The target is the PTS system fructose-specific EIIABC component from Spirochaetota.

Target sequence: MNESGTIIGMVRSGGVYYHITGATAEEVFTDAVSRISLPAGVSPDALLTGLMERERLMSTSIGYGVALPHPRVPLVSGTENERIYVCYLDRGVNFDAMDGMPVHVLFLILSSGSESHLGILSGLSYLLQQQPFRDALRSKPDTDELTAIMENHLQGENKQ

Starting minibinder sequence: MTDREELAAKFRELREIVRRMPGSDESEEEINLAVMEFLRRLRRKAKERARRRAASGLGPPAAQ

Nothing here was measured experimentally: the structures and the effects on binding are all computational predictions.

The first step, F11L+R43D, is expected to reduce affinity. In the starting binder, Phe11 on helix 1 lies against the target's Leu118, Leu121 and Ser122, while Arg43 on helix 2 rests on the target's Tyr64 and forms a salt bridge with Asp99. The variant cannot be placed on the target with confidence, so its contacts are unknown. Leucine offers less surface than phenylalanine, and aspartate would put like charges together, but either edit could be responsible. The starting design remains the parent sequence, on which each step builds until a variant improves on it.

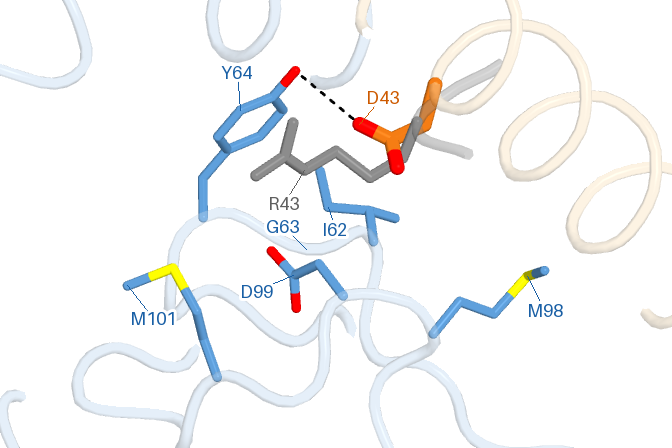
Close-up of R43D, with the old side chain in gray, the new one in orange and target residues, including Tyr64, Met98 and Asp99, in blue. Throughout, dashed lines are the polar contacts of just the one model drawn; the text counts only contacts that most of the models share.

V35M is predicted to be damaging and is not kept. The binder's Val35, on helix 2, touches Leu121 on a target helix, and with methionine there is no reliable model of the complex. Both side chains are hydrophobic, so the likely problem is length: there may be little room between the two helices here.

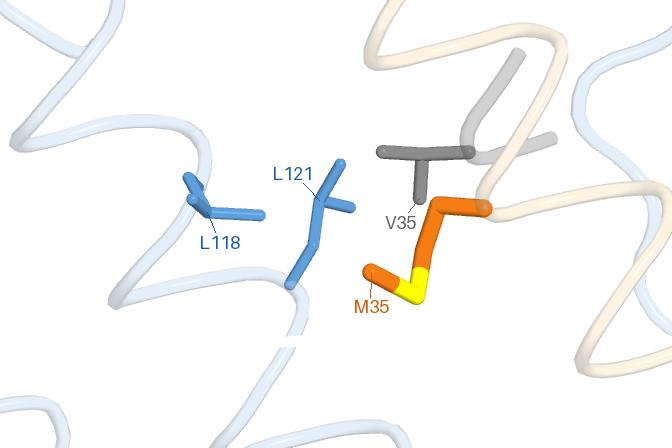
V35M beside the target's Leu118 and Leu121.

In step 3, M36H is predicted to be tolerated, with essentially no change in affinity. Met36 on binder helix 2 sits against Thr60 in a target loop. The more polar histidine makes no consistent contact, and the binder adopts a different pose, so this says little about how histidine would suit the original site. The parent sequence keeps methionine.

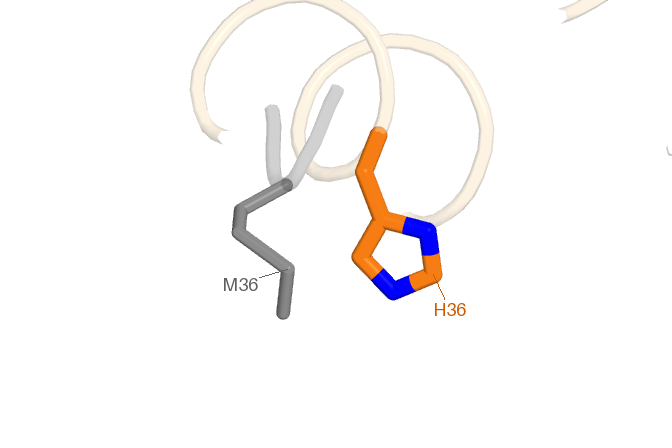
M36H, with the old binder laid onto the new pose and no target residue close enough to be drawn.

V18F, on helix 1, is expected to reduce affinity. The binder's Val18 meets Ser114, Glu115 and Leu118 at the start of a target helix, whereas the variant finds no convincing binding mode. A rigid aromatic ring is plausibly too bulky for this partly polar patch, and the edit is dropped.

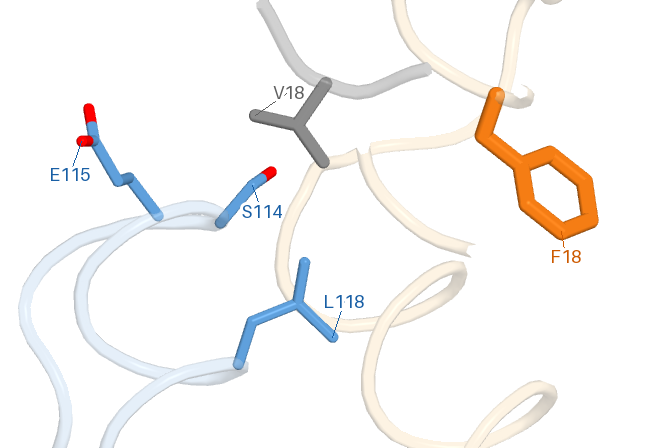
V18F laid onto the earlier design's pose, near the target's Ser114, Glu115 and Leu118.

One helical turn away, R15G is predicted to be damaging. In the parent sequence, Arg15 makes a salt bridge with the target's Glu3 and a hydrogen bond to Ser122. Glycine can supply neither and also tends to destabilize helices; either effect could explain why the variant's placement is uncertain. Arginine stays.

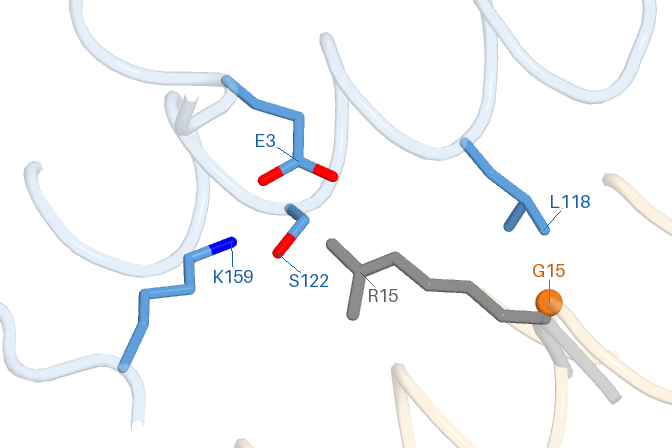
R15G laid onto the earlier design's pose, with the target's Glu3, Leu118, Ser122 and Lys159.

Step 6 combines V18A+L33A, and the pair is expected to reduce affinity. It trims both the binder's Val18, which reaches the target's Ser114, Glu115 and Leu118, and Leu33 on helix 2, which leans on the target's Leu57. No dependable pose results. Lost hydrophobic surface is a reasonable explanation, though the two effects cannot be separated, and neither edit is retained.

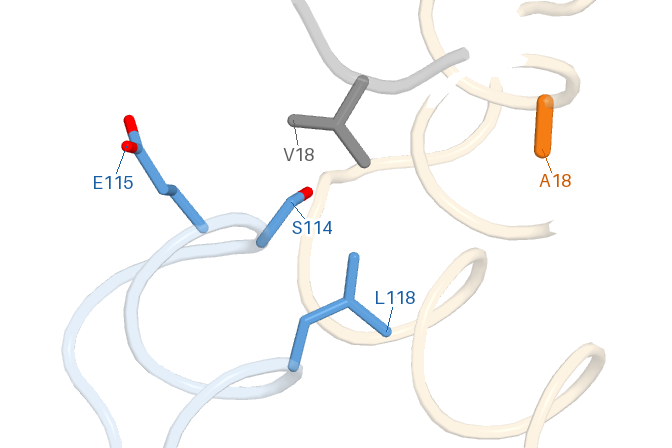
V18A overlaid on the earlier design's pose, facing the target's Ser114, Glu115 and Leu118.

With R15F, the change is again predicted to be damaging. Phenylalanine keeps a large side chain at this binder position, but cannot reproduce arginine's polar bonds to the target's Glu3 and Ser122, and the complex is poorly defined. Taken with the glycine result, this suggests that bulk alone does not replace a long, flexible, charged side chain. The parent sequence is unchanged.

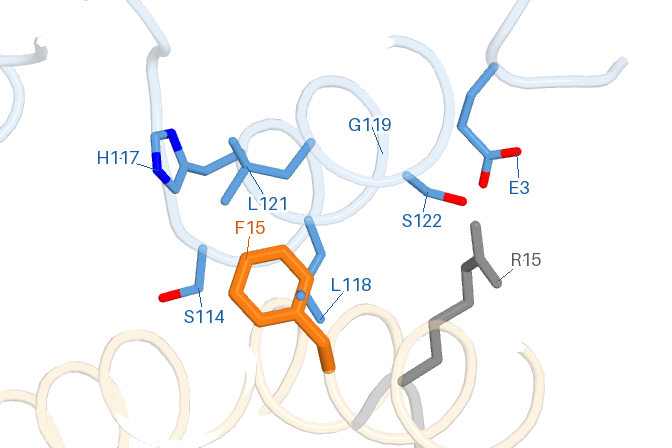
R15F laid onto the earlier design's pose, among target residues including Glu3, Leu118, Gly119 and Ser122.

R15F+R44A is likewise expected to reduce affinity relative to the parent sequence. Arg44, on binder helix 2, only grazes the target's Met98, so alanine removes little direct contact, while position 15 again lacks the group that bonds to the target's Glu3 and Ser122. The variant has no trustworthy pose and is set aside. Since R15F is unfavorable alone, little can be concluded about Arg44.

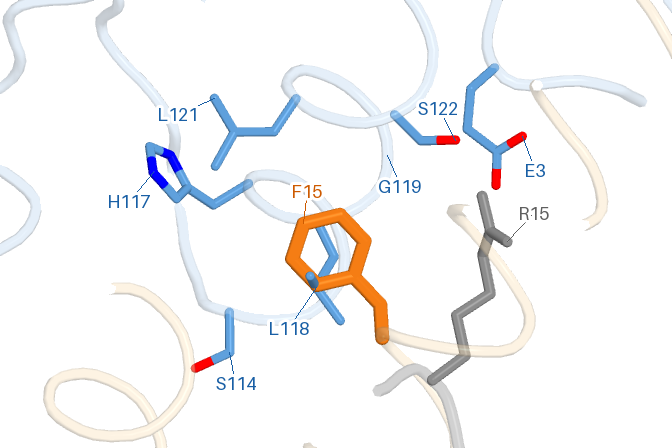
R15F from the double variant, laid onto the earlier design's pose near the target's Glu3, Leu118 and Ser122.

Step 9, I31L+L39F, is predicted to be damaging. Both positions are on binder helix 2, where Ile31 contacts the target's Leu118 and Leu39 contacts Ile62 in a target loop. The replacements are still hydrophobic, yet the binder no longer settles into a clear position. Shape probably matters at one or both sites, through altered branching or the added ring, and both edits are discarded.

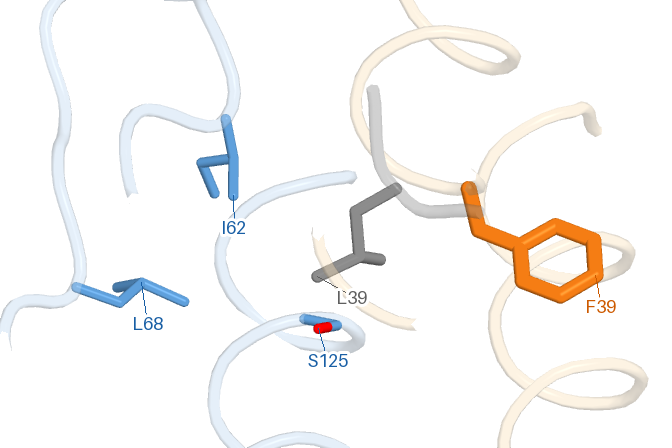
L39F laid onto the earlier design's pose, with the target's Ile62, Leu68 and Ser125.

R40V is expected to reduce affinity as well. From binder helix 2, Arg40 runs along the target's Met58, Ser59 and Met98 and donates a hydrogen bond to Ser61. Arginine suits these loops because it pairs a long aliphatic stem with a polar tip. Valine has neither and is a poorer helix former, which may be why its complex cannot be modelled reliably. Arg40 is retained.

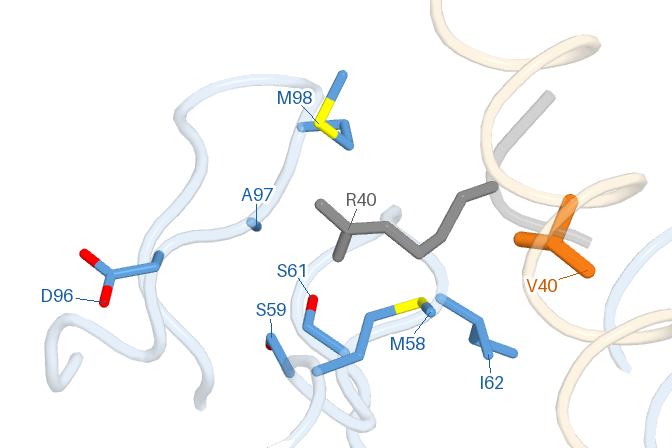
R40V and the surrounding target residues, including Met58, Ser59, Ser61 and Met98.

E37Q, in step 11, is predicted to be damaging. The binder's Glu37, on helix 2, lies against the target's Met58, and the glutamine variant gives no firm pose. The edit removes a charge while nearly preserving shape, and the glutamate has no salt bridge with the target to lose, so the contacts do not explain this result. The parent sequence stands.

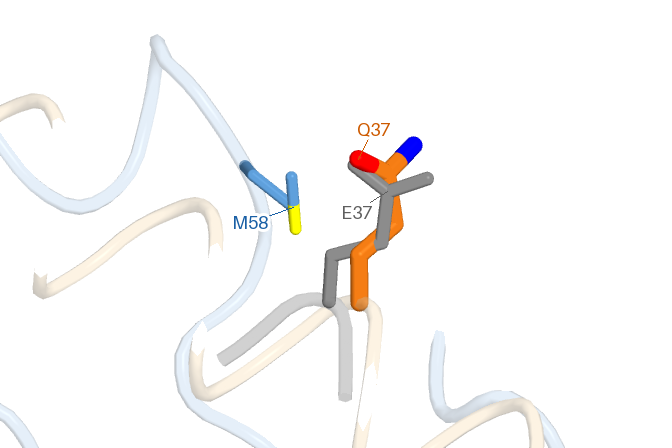
E37Q next to the target's Met58.

L33W is expected to reduce affinity and is not carried forward. The binder's Leu33 makes a simple aliphatic contact with Leu57 on a target helix; with tryptophan, the arrangement of the two chains becomes uncertain. The indole is probably too large for the space that leucine occupies.

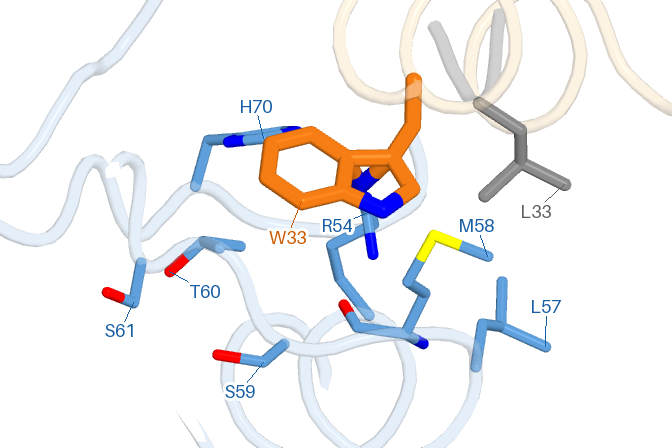
L33W with target residues including Arg54, Leu57, Met58 and His70.

Step 13, E28F, is expected to enhance affinity greatly. Glu28, near the start of binder helix 2, touches only the target's Ser114. Phenylalanine fits among the target's Arg72, Val73, Pro74, Gly113, Ser114 and His117, and its backbone forms a hydrogen bond with Ser114. Elsewhere, the binder's Arg15 gains contact with the target's Leu118, and the binder's Asp25 with the target's Val73. The ring appears to fill a recess between a target loop and helix, where burying a carboxylate would be costly. This variant becomes the parent sequence.

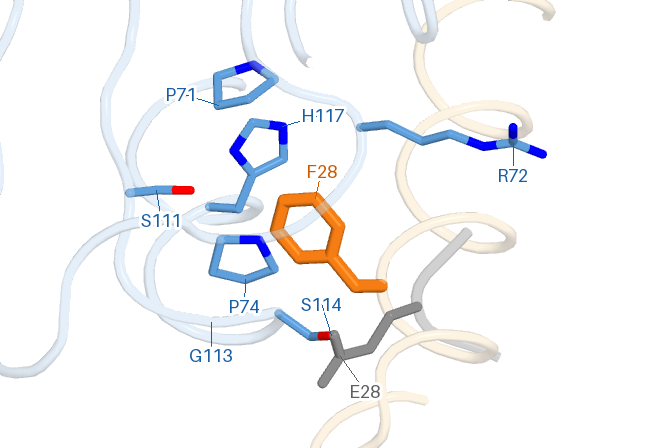
E28F among target residues including Arg72, Pro74, Gly113, Ser114 and His117.

On that background, N32L is predicted to be severely damaging. Asn32, one turn along binder helix 2, sits against the target's His70 and His117 and hydrogen bonds to both. Leucine is similar in size but its side chain cannot make these bonds, and no credible pose emerges. The histidines probably need a polar partner once the binder shields them from water, so asparagine stays.

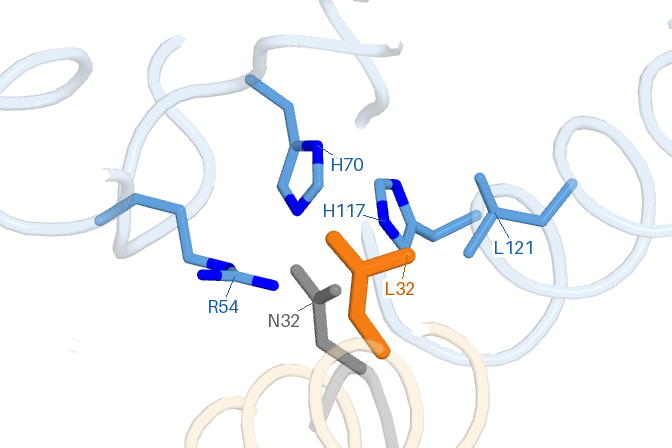
N32L laid onto the earlier design's pose, with the target's Arg54, His70, His117 and Leu121.

V18Q is predicted to be advantageous. In the current parent sequence, Val18 touches only the target's Ser114 and Glu115; glutamine keeps both and also reaches Leu118. The backbone hydrogen bond from the binder's Phe28 to the target's Ser114 is lost along the way. A slender, flexible side chain with a polar end may suit this patch better than a short one or a rigid ring, although no hydrogen bond from Gln18 to the target is seen. The parent sequence now carries V18Q+E28F.

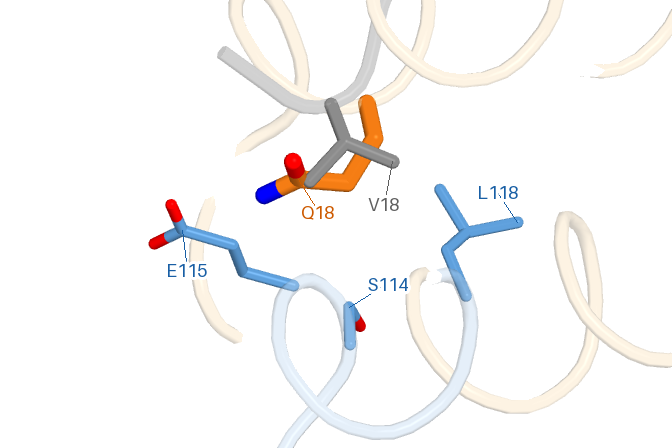
V18Q alongside the target's Ser114, Glu115 and Leu118.

In step 16, L39G is expected to reduce affinity sharply. The binder loses the side chain that covers the target's Ile62, and its position on the target is no longer well defined. Glycine could both leave a hydrophobic gap and loosen helix 2, so the loss may have two causes. Leu39 is kept.

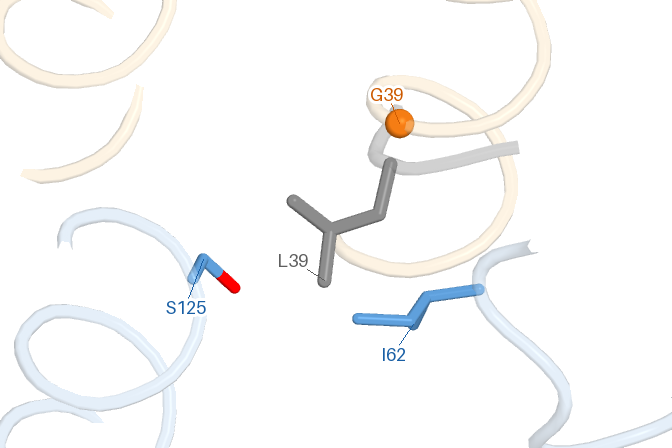
L39G near the target's Ile62 and Ser125.

V35A+E37R is expected to enhance affinity. Where the binder's Val35 presses on the target's Leu121, alanine only brushes Leu118 and Leu121. The binder's Arg37 lies against the target's Met58, as the glutamate does, and the binder's Arg43 gains contact with the target's Ile62. A smaller residue at position 35 may let helix 2 settle more closely, which would fit the result with methionine, and arginine's long stem may suit Met58. Neither edit is tested alone, so the gain belongs to the pair, and both are kept.

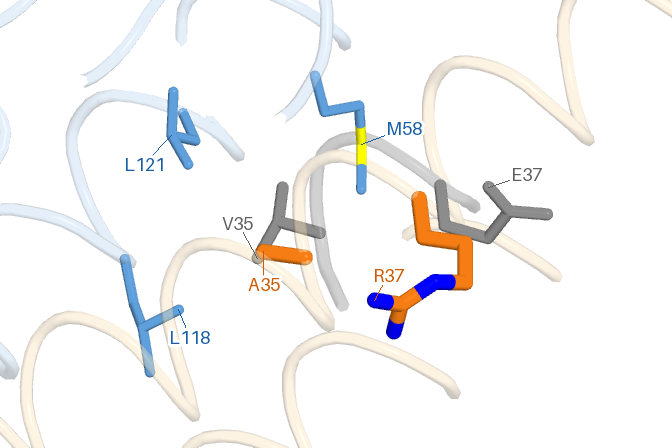
V35A+E37R with the target's Met58, Leu118 and Leu121.

The best design of the series is therefore V18Q+E28F+V35A+E37R. It is predicted to bind far better than the starting design, and its interface is modelled with confidence.

Final sequence: MTDREELAAKFRELREIQRRMPGSDESFEEINLAAMRFLRRLRRKAKERARRRAASGLGPPAAQ

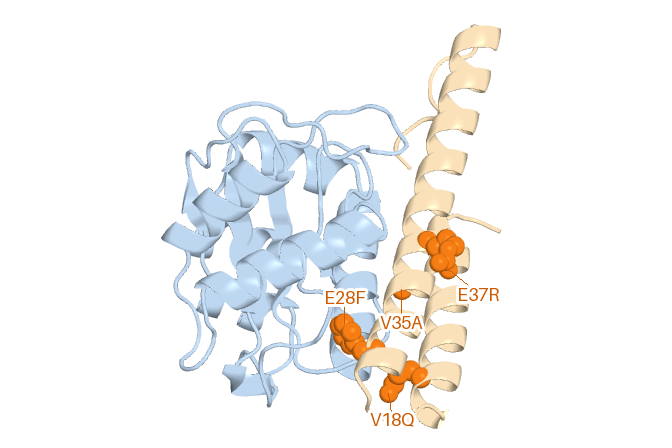
The whole final complex, with the target in pale blue, the binder in pale orange and the side chains that differ from the start as orange spheres.

For this target, the predictions favor a binder whose helix 2 carries most of the interface. The clearest gain comes from phenylalanine at binder position 28, lodged between the target's Arg72 to Pro74 loop and the helix bearing Ser114 and His117. Next to it they favor Asn32, bonded to the target's His70 and His117, while the binder's Glu29, never varied, pairs with the target's Arg72. Further along, medium-sized hydrophobic residues fit well: binder Leu33 against target Leu57 and Met58, and binder Leu39 against target Ile62 and Ser125. Long basic side chains then engage the target's loops, with the binder's Arg40 hydrogen bonding to Ser59, Ser61 and the Asp96 backbone, and its Arg43 and Lys47 meeting Asp99.

On binder helix 1, Leu7, Phe11 and Leu14 cover the target helix from Leu118 to Tyr126, and the predictions prefer glutamine at position 18. They also prefer arginine to glycine or phenylalanine at position 15, although its partner in the final model is the target's Gln160, so its starting salt bridge may not be the reason. Ala35 and Arg37 on helix 2 are supported only as a pair.

The predictions disfavor methionine at binder position 35, glutamine at 37, large rings at 18 or 33, a nonpolar replacement for Asn32, and cutting back Leu39 or Arg40. Added bulk pays off where the target appears to have room for it, as at position 28, and the polar contacts to its histidines and loops are best left intact.